# Fitting a nanobody to ClpS, step by step

The target is ClpS from Shinella, an adapter protein that delivers substrates to the ATP-dependent Clp protease. The site is a largely helical surface with neighbouring loops, where hydrophobic side chains lie among charged ones. All structures and outcomes here are computed predictions, and none comes from an experiment.

Target sequence: MSNGDTVLTPKTTVKPKLERPRLYKVILVNDDYTPREFVVLVLKAVFGMSEETSHRVMLTAHKMGTSVVVVCARDIAETKAKEATDLAKEAGFPLLFQTEPEE

Starting nanobody, of 122 residues: QVQLVESGGGLVQPGGSLRLSCAASGFIFDFLLMGWYRQAPGKQRELVARFFSSGEINYADSVKGRFTISGDNAKNTVYLQMNSLKPEDTAVYYCNAIPDDARLRVSELLYWGQGTQVTVSS

The two are predicted to dock like this:
């Protein structure tokens, strides 16, 4: 019945996961109550931004309503967005960082 | 390592005054802000006043004109002068501080004191 090794099993591609990892944006959402100096501190401390970059990101959010803070792996984006938002909440500010997929 | 120590609370009659102080110890940082919050039994903690290193000051509407926040940045100390006290001011008053040092870990960027009781009663 069996013809030796004549039954070929389908070979799975050694790289079936060639798709690139989906990246996520961390979005700073503007509000009118959080002090600018606190926003800058959070951007520097949580996201490692320079003084100059943090001011630009903060001002962009003020002008445009939102600003992209960083694009990174989902786990990192969600962790940092939560850290930053929770710090603000503990300090009594409504500052919000959100995540969304990058297209 | 950093501790905030409040003092100056107590029992006072309506119309009276108290002065709270909050000193940071453990090490010295420049602070971005220091402030006072209060929590009455069964209520959420609310802002009373905060003092920014920039010189900006915010007060809750309920205390404007009666309370004055001031600070001594060299001593990492903030004060709250409370005048014309009302029974509604009865609460535990908490000091907080945010260092102006982005090199610190996130868990080291916000400090709260233990609180001091203020009771305004006849």
């Amino acid at each position: 019945m069996s013809n030796g090794d004549t039954v070929l099993t389908p070979k799975t591609t050694v790289k079936p996961k060639l798709e690139r990892p989906r990246l996520y944006k961390v979005i700073l959402v503007n509000d009118d109550y959080t002090p600018r100096e606190f926003v800058v501190l959070v951007l520097k401390a949580v996201f490692g931004m320079s003084e100059e970059t943090s001011h630009r990101v903060m001002l962009t959010a003020h002008k445009m309503g939102t600003s992209v803070v960083v694009v990174c792996a989902r786990d990192i984006a969600e962790t940092k967005a939560k850290e930053a938002t929770d710090l603000a909440k503990e300090a009594g500010f409504p500052l919000l960082f959100q995540t969304e997929p990058e297209e | 390592q950093v501790q905030l120590v409040e003092s100056g609370g107590g029992l006072v009659q309506p119309g009276g005054s108290l002065r709270l102080s909050c000193a940071a110890s453990g090490f010295i940082f420049d602070f971005l802000l220091m402030g006072w919050y209060r929590q009455a039994p069964g209520k959420q903690r609310e802002l009373v006043a905060r003092f920014f290193s920039s010189g900006e000051i915010n007060y809750a509407d309920s205390v404007k004109g009666r309370f004055t926040i001031s600070g001594d940045n060299a001593k990492n100390t903030v004060y709250l002068q409370m005048n014309s006290l009302k029974p509604e001011d009865t609460a535990v008053y908490y000091c907080n501080a945010i260092p102006d040092d982005a090199r610190l870990r996130v868990s080291e960027l916000l400090y709260w004191g233990q609180g001091t009781q203020v009771t305004v009663s006849s």

Numbering runs sequentially along each chain, without an antibody scheme. On the target, helices supply Glu37, Phe38, Leu41, Lys44, Ala45, Val46, Glu83, Leu87, Glu90 and Ala91, while loops supply Pro35, Gly92 and Phe93. The nanobody meets this site mainly with its three binding loops, CDR1, CDR2 and CDR3.

Each step mutates the best nanobody so far, called the reference, and compares the variant with it. Mutated positions always belong to the binder.

## Step 1: Leu32Ile and Phe52Trp

Leu32 in CDR1 rests against target Glu37, Phe38 and Leu41, and Phe52 in CDR2 touches target Pro35. Do these mutations predict a gain, a loss or no change?

Result: A loss, so the reference stands. The variant has no reliable modelled pose. Isoleucine branches closer to the backbone and tryptophan is bulkier, so either could disturb the fit.

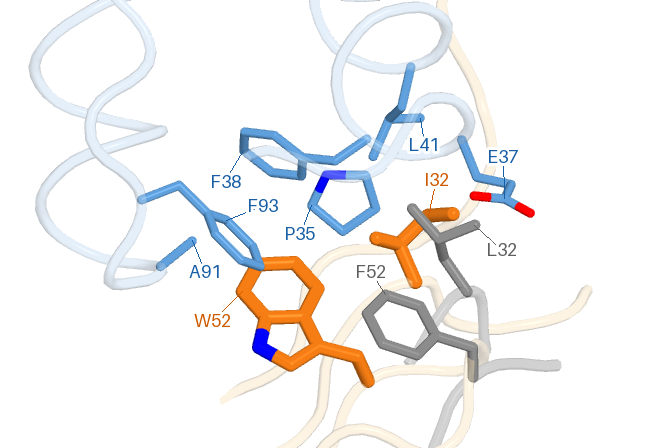
Leu32Ile and Phe52Trp near target Pro35, Glu37, Phe38 and Leu41, with old side chains gray, new ones orange and target residues blue. Only one of the repeated predictions is pictured each time, with dashes for its possible hydrogen bonds; the text goes by what most predictions agree on, which may be fewer bonds.

## Step 2: Phe29Ser and Leu110Val

Phe29 in CDR1 has no lasting target contact, while Leu110 in CDR3 lies against target Glu90 and Ala91. Is this variant predicted to bind worse than the reference?

Result: No, it is far better, and both mutations carry forward. Val110 keeps the same partners, and Ser29 stays off the target. A compact valine may sit more comfortably against the helix, or serine may suit the loop better, but the two effects cannot be separated.

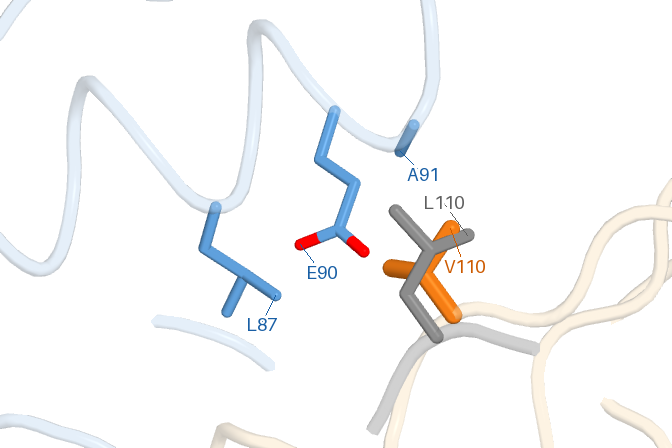
Leu110Val beside target Leu87, Glu90 and Ala91.

## Step 3: Ile98Phe

Ile98 in CDR3 packs against the ring of target Phe38. If we put a second ring here, do we lose predicted affinity?

Result: Yes, it falls sharply, and Ile98 stays. No dependable pose emerges. Aromatic rings can pair well, but this spot probably lacks room for a larger, more rigid side chain.

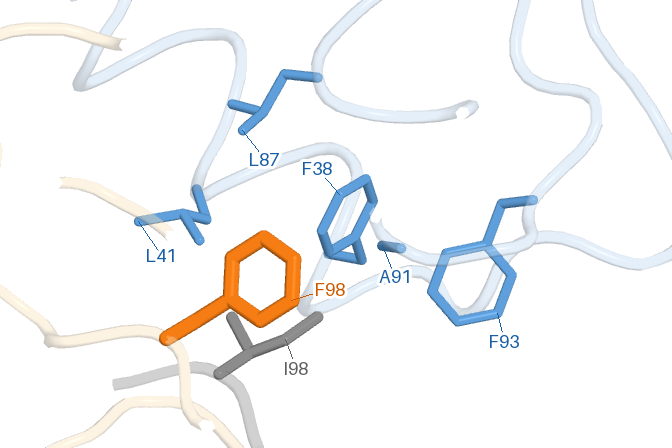
Ile98Phe among target Phe38, Leu41, Leu87, Ala91 and Phe93.

## Step 4: Asp101Glu

Asp101 in CDR3 only grazes target Leu41. Glutamate keeps the charge and adds one carbon. What does that do to predicted affinity?

Result: It lowers it greatly, and the mutation is dropped. The variant cannot be placed with confidence. So slight a contact does not explain the loss, though the shorter aspartate may help hold the loop in shape.

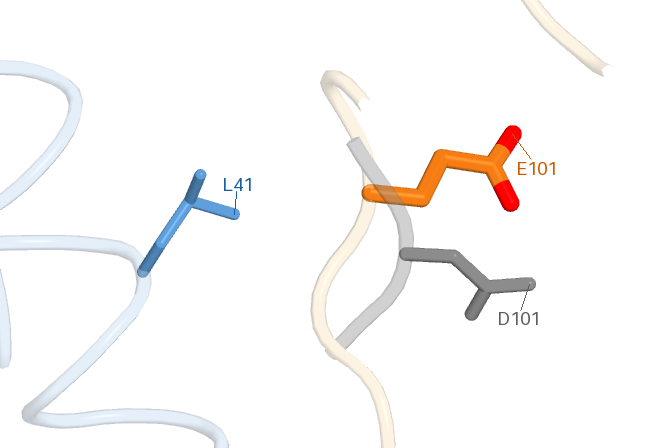
Asp101Glu next to target Leu41.

## Step 5: Leu32Asn and Ala102Asn

Leu32 covers target Glu37, Phe38 and Leu41, and Ala102 in CDR3 nestles against target Lys44 and Ala45. Is the variant with two asparagines predicted to bind more strongly?

Result: No, it appears to bind far more weakly and is set aside. Its pose is uncertain. Burying an amide without hydrogen-bond partners is costly, which could apply at either position, and asparagine may also be too large to replace alanine.

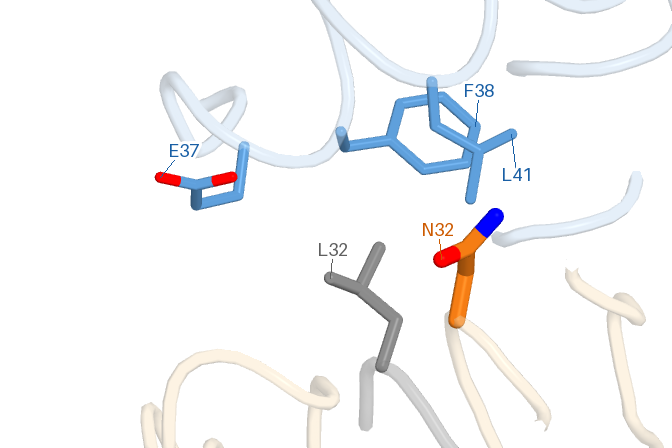
Leu32Asn facing target Glu37, Phe38 and Leu41.

## Step 6: Leu33Phe

Leu33 in CDR1 touches target Phe93. Would ordering Leu33Phe be expected to give us a better binder?

Result: Yes, a better predicted binder, which becomes the reference. Phe33 reaches both target Phe38 and Phe93, while the binder's Leu32 gives up its contact with target Phe38. The new ring probably helps by joining the two target rings in one aromatic cluster.

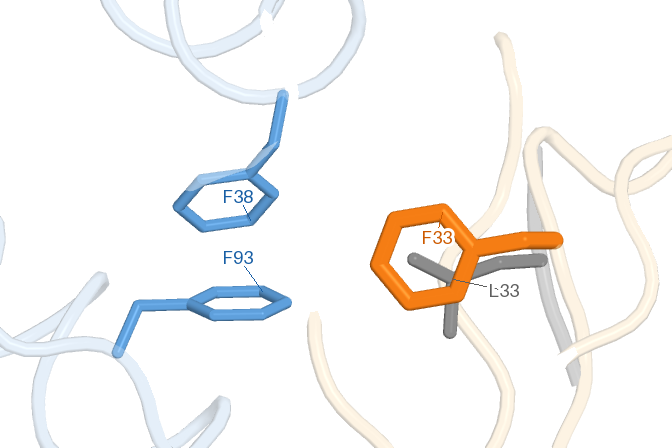
Leu33Phe with target Phe38 and Phe93.

## Step 7: Ile98Val and Val110Ile

Ile98 leans on target Phe38, and Val110 on target Glu90 and Ala91. One position loses a carbon and the other gains one. Is the prediction a gain, a loss or no change?

Result: A large loss, and neither mutation is kept. Val98 only brushes target Phe38 and Leu41, while Ile110 adds target Leu87 to its contacts.

Elsewhere in the binder, Leu32 regains target Phe38, framework Tyr37 hydrogen-bonds to the backbone of target Ala91, and Phe52 leaves target Glu37. The binder seems to settle differently, and the added contacts do not compensate.

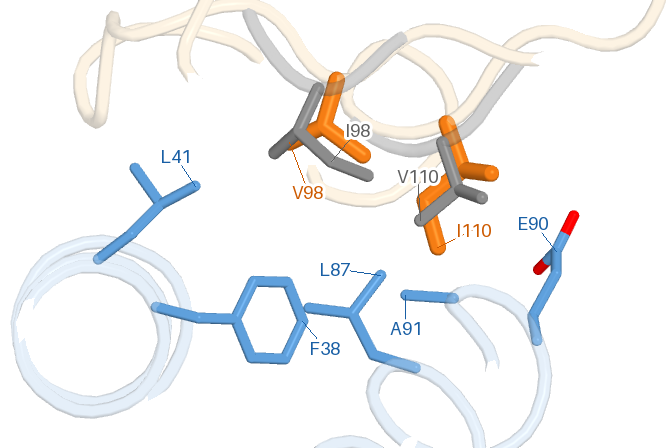
Val110Ile and Ile98Val with target Phe38, Leu41, Leu87, Glu90 and Ala91.

## Step 8: Leu32Phe and Val110Ile

Leu32 now touches target Glu37 and Leu41, and Val110 meets target Glu90 and Ala91. With both enlarged, is predicted binding worse than the reference's?

Result: Yes, it is far worse, so the reference holds. No trustworthy pose is found. Extra bulk may crowd the interface at either position, and this pair cannot tell us which.

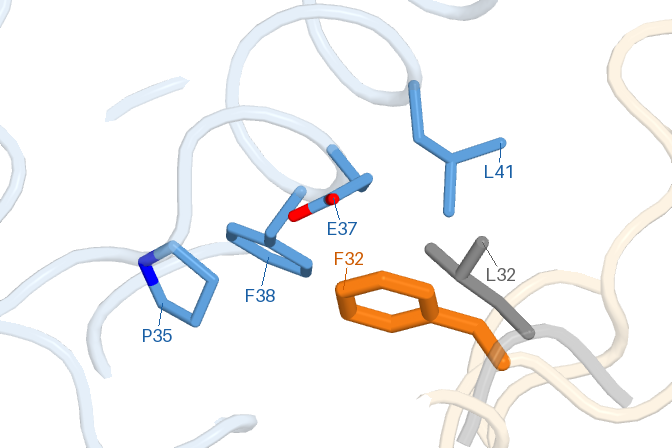
Leu32Phe near target Pro35, Glu37, Phe38 and Leu41.

## Step 9: Phe33Tyr

Phe33 contacts target Phe38 and Phe93. If we add a hydroxyl to its ring, do we lose predicted affinity?

Result: Yes, it drops steeply, and Phe33 stays. Tyr33 keeps target Phe93 but loses target Phe38. The hydroxyl probably fits poorly in these nonpolar surroundings and shifts the ring out of the cluster.

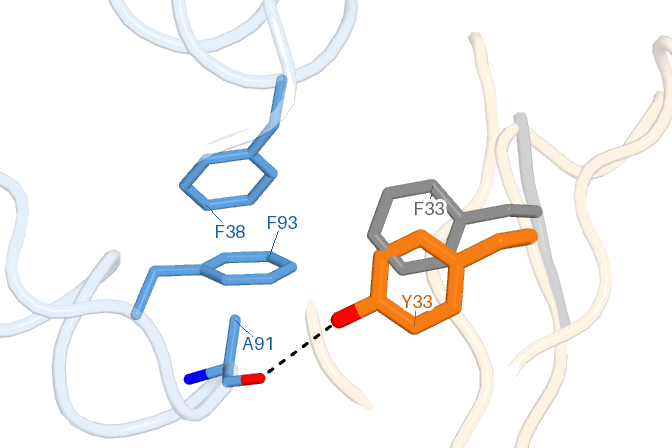
Phe33Tyr beside target Phe38, Ala91 and Phe93.

## Step 10: Phe33Val, Arg50Glu and Val110Ile

Phe33 spans target Phe38 and Phe93, Arg50 in CDR2 also lies against target Phe93, and Val110 touches target Glu90 and Ala91. What do these three mutations do to predicted affinity?

Result: They lower it greatly and are discarded. The pose is unreliable. Valine is probably too short to span both rings, and glutamate brings negative charge to a site that already carries several glutamates. Ile110 may contribute too.

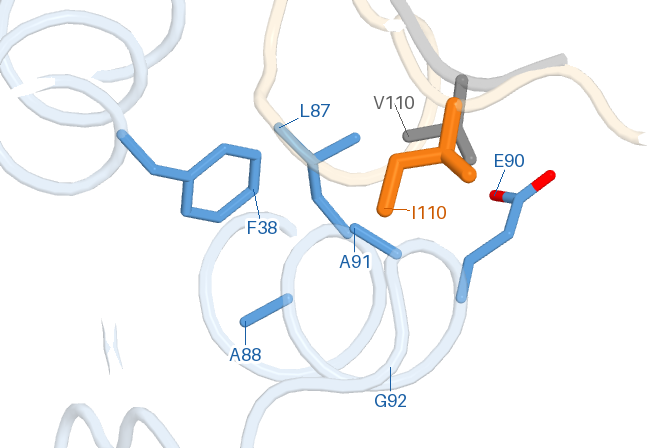
Val110Ile, with the variant laid onto the earlier design's pose, near target Leu87, Glu90 and Ala91.

## Step 11: Phe33Tyr and Val110Ile

Phe33 again starts against target Phe38 and Phe93, and Val110 against target Glu90 and Ala91. Is this combination predicted to bind more strongly?

Result: No, it appears much weaker, and the reference is unchanged. The variant finds no convincing pose. Tyr33 alone causes a large loss in step 9, and Ile110 evidently does not rescue it.

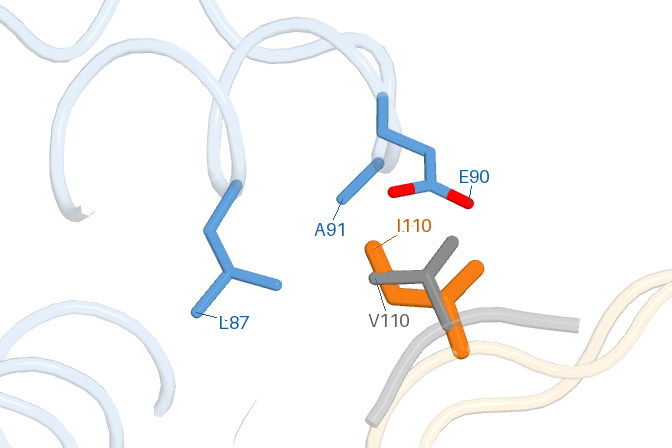
Val110Ile alongside target Leu87, Glu90 and Ala91.

## Step 12: Leu32Tyr, Phe33Met and Arg50Asn

Leu32 touches target Glu37 and Leu41, Phe33 touches target Phe38 and Phe93, and Arg50 shares target Phe93. Would ordering this variant be expected to give us a better binder?

Result: No, a far worse predicted binder, which we leave behind. Its placement is uncertain. Tyrosine adds bulk, methionine removes a ring and asparagine shortens a long side chain, so any of the three could be responsible.

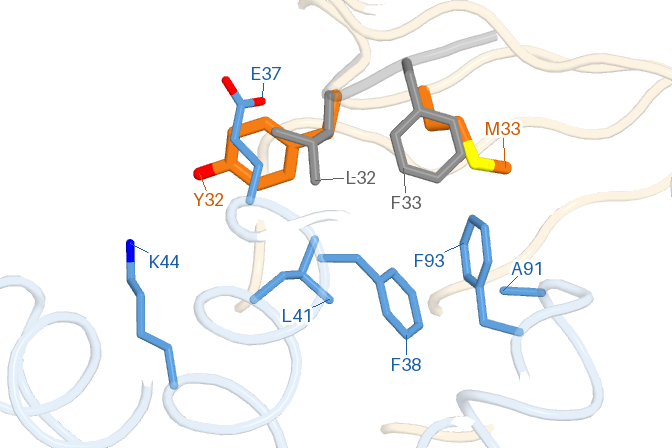
Leu32Tyr and Phe33Met near target Glu37, Phe38, Leu41 and Phe93.

## Step 13: Ile57Thr, Ile98Val and Pro99Leu

Ile57 in CDR2 makes no steady target contact. In CDR3, Ile98 rests on target Phe38, and Pro99 skims target Leu41. Do we predict a gain, a loss or no change?

Result: A gain, and all three mutations enter the reference. Thr57 stays off the target, Val98 packs against target Phe38, and Leu99 still only skims target Leu41.

These contacts do not explain the improvement. Replacing proline may let CDR3 relax, but no mutation is isolated. Val98 also appears in the losing variant of step 7, so its company seems to matter.

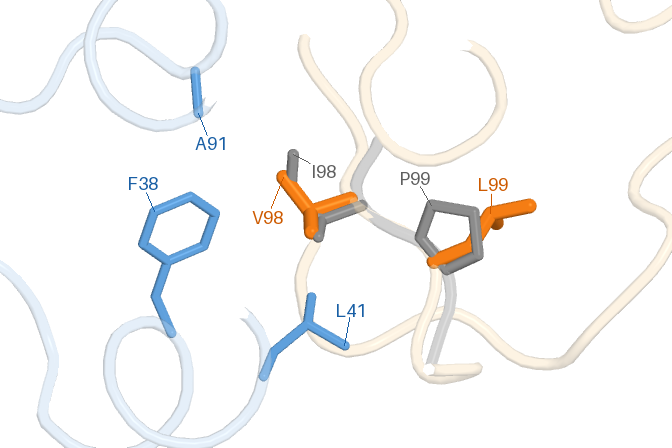
Ile98Val and Pro99Leu with target Phe38, Leu41 and Ala91.

## Step 14: Val110Ile

Val110 sits against target Glu90 and Ala91. With isoleucine here as the only change, is predicted binding worse than the reference's?

Result: Yes, it is worse, and Val110 stays. Ile110 keeps both partners and reaches target Leu87, but the binder's Leu109 loses its own contact with that residue. The extra carbon seems to displace a neighbour's packing, which suggests that this position favors a compact side chain.

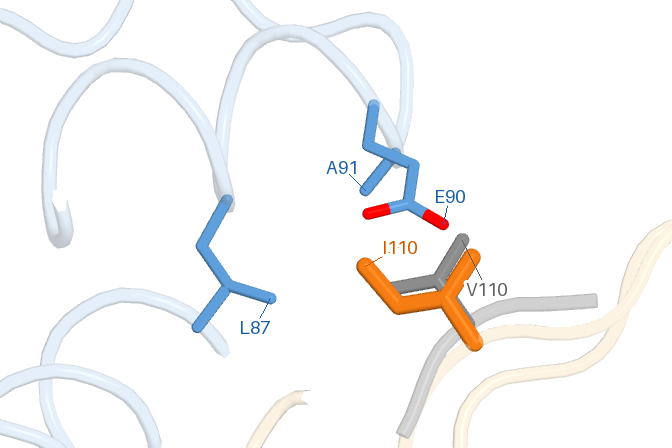
Val110Ile against target Leu87, Glu90 and Ala91.

## Step 15: Leu32Phe and Arg105Pro

Leu32 lies on target Glu37 and Leu41, while Arg105 in CDR3 has no persistent target contact. If we make both mutations, do we lose predicted affinity?

Result: Yes, it falls a long way, and neither is kept. Phe32 trades target Leu41 for Phe38, while Pro105 stays off the target.

The binder's Phe33 loses target Phe38, its Arg50 loses target Pro35, and its Phe52 loses target Glu37. A new hydrogen bond from Arg50 to the backbone of target Gly92, and packing of Val98 on target Ala91, apparently cannot make up for this.

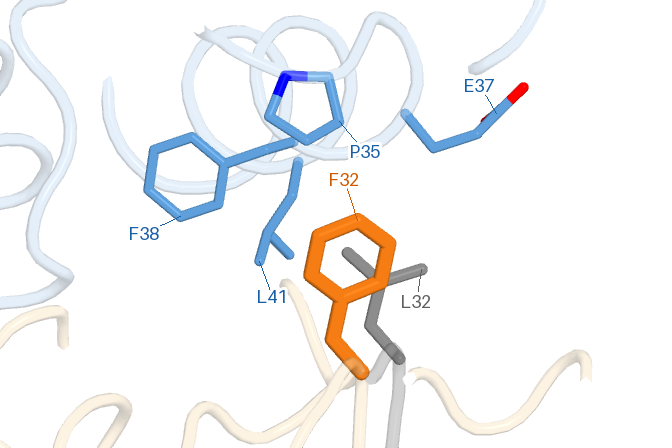
Leu32Phe among target Pro35, Glu37, Phe38 and Leu41.

## Step 16: Leu32Phe

The reference still has Leu32 against target Glu37 and Leu41. What does Leu32Phe alone do to predicted affinity?

Result: It lowers it greatly, so Leu32 stays. Phe32 again touches target Glu37 and Phe38, and the binder's Phe33, Arg50 and Phe52 lose the same contacts as in step 15. Those losses therefore do not require Pro105. The ring probably competes with Phe33 for target Phe38 and nudges CDR2 away.

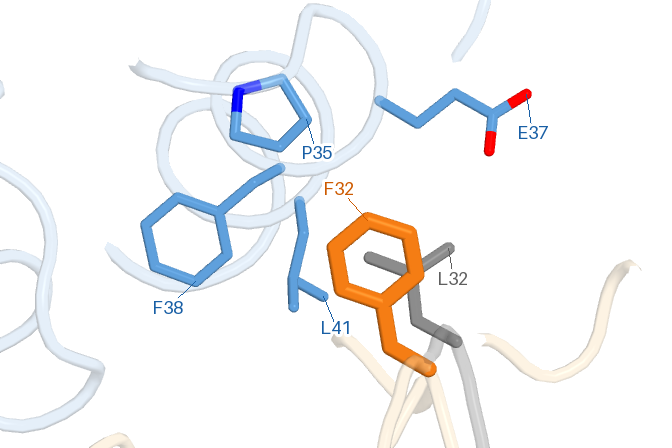
Leu32Phe beside target Pro35, Glu37, Phe38 and Leu41.

## Step 17: Phe33Tyr and Val110Ile

Phe33 contacts target Phe38 and Phe93, and Val110 contacts target Glu90 and Ala91. On the reference from step 13, is this pair predicted to strengthen binding?

Result: No, binding appears far weaker, and the reference stands. Tyr33 loses target Phe38, which the binder's Leu32 picks up. Ile110 reaches target Leu87, which the binder's Leu109 lets go. Each mutation repeats the disturbance it causes alone, so both probably contribute.

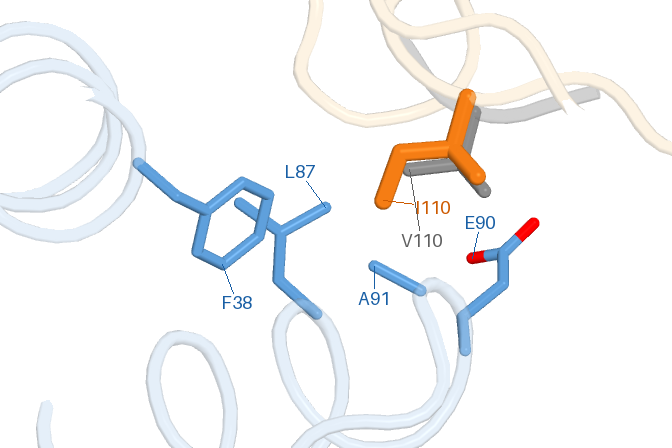
Val110Ile with target Phe38, Leu87, Glu90 and Ala91.

## The best design

The best design comes from step 13 and carries Phe29Ser, Leu33Phe, Ile57Thr, Ile98Val, Pro99Leu and Leu110Val. It is predicted to bind far better than the starting nanobody, and its interface is modelled with confidence.

Its sequence: QVQLVESGGGLVQPGGSLRLSCAASGFISDFLFMGWYRQAPGKQRELVARFFSSGETNYADSVKGRFTISGDNAKNTVYLQMNSLKPEDTAVYYCNAVLDDARLRVSELVYWGQGTQVTVSS

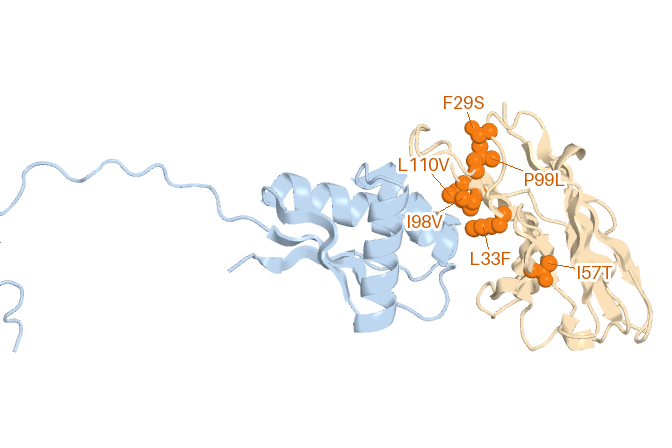
The whole final complex, with the target pale blue, the binder pale orange and side chains that differ from the start as orange spheres.

## What this target wants

The predictions favor closely fitted hydrophobic side chains around target Phe38 and Phe93. Binder position 33 does best with phenylalanine, which touches both rings. Position 32 favors leucine against target Glu37 and Leu41, and position 98 suits an aliphatic residue, valine in the best design, against target Phe38. In CDR2, Arg50 covers target Pro35 and Phe93, and Phe52 covers target Pro35 and Glu37, although neither is varied alone.

Further along CDR3, the favored design places small Ala102 against target Lys44 and Ala45, Val106 against target Glu83 and Leu87, Leu109 against target Leu87, and compact Val110 against target Glu90 and Ala91. Framework Trp112 hydrogen-bonds to the backbone of target Glu90. The binder's Glu56 remains near the like charge of target Glu37, and relieving that is untested.

The predictions argue against phenylalanine at binder position 32 or 98, tyrosine at 33, glutamate at 101 and isoleucine at 110. Polar replacements at 32, 50 and 102 also fare badly, though only in combinations. Above all, they favor fit over bulk, since a new contact can come at the expense of a neighbour's.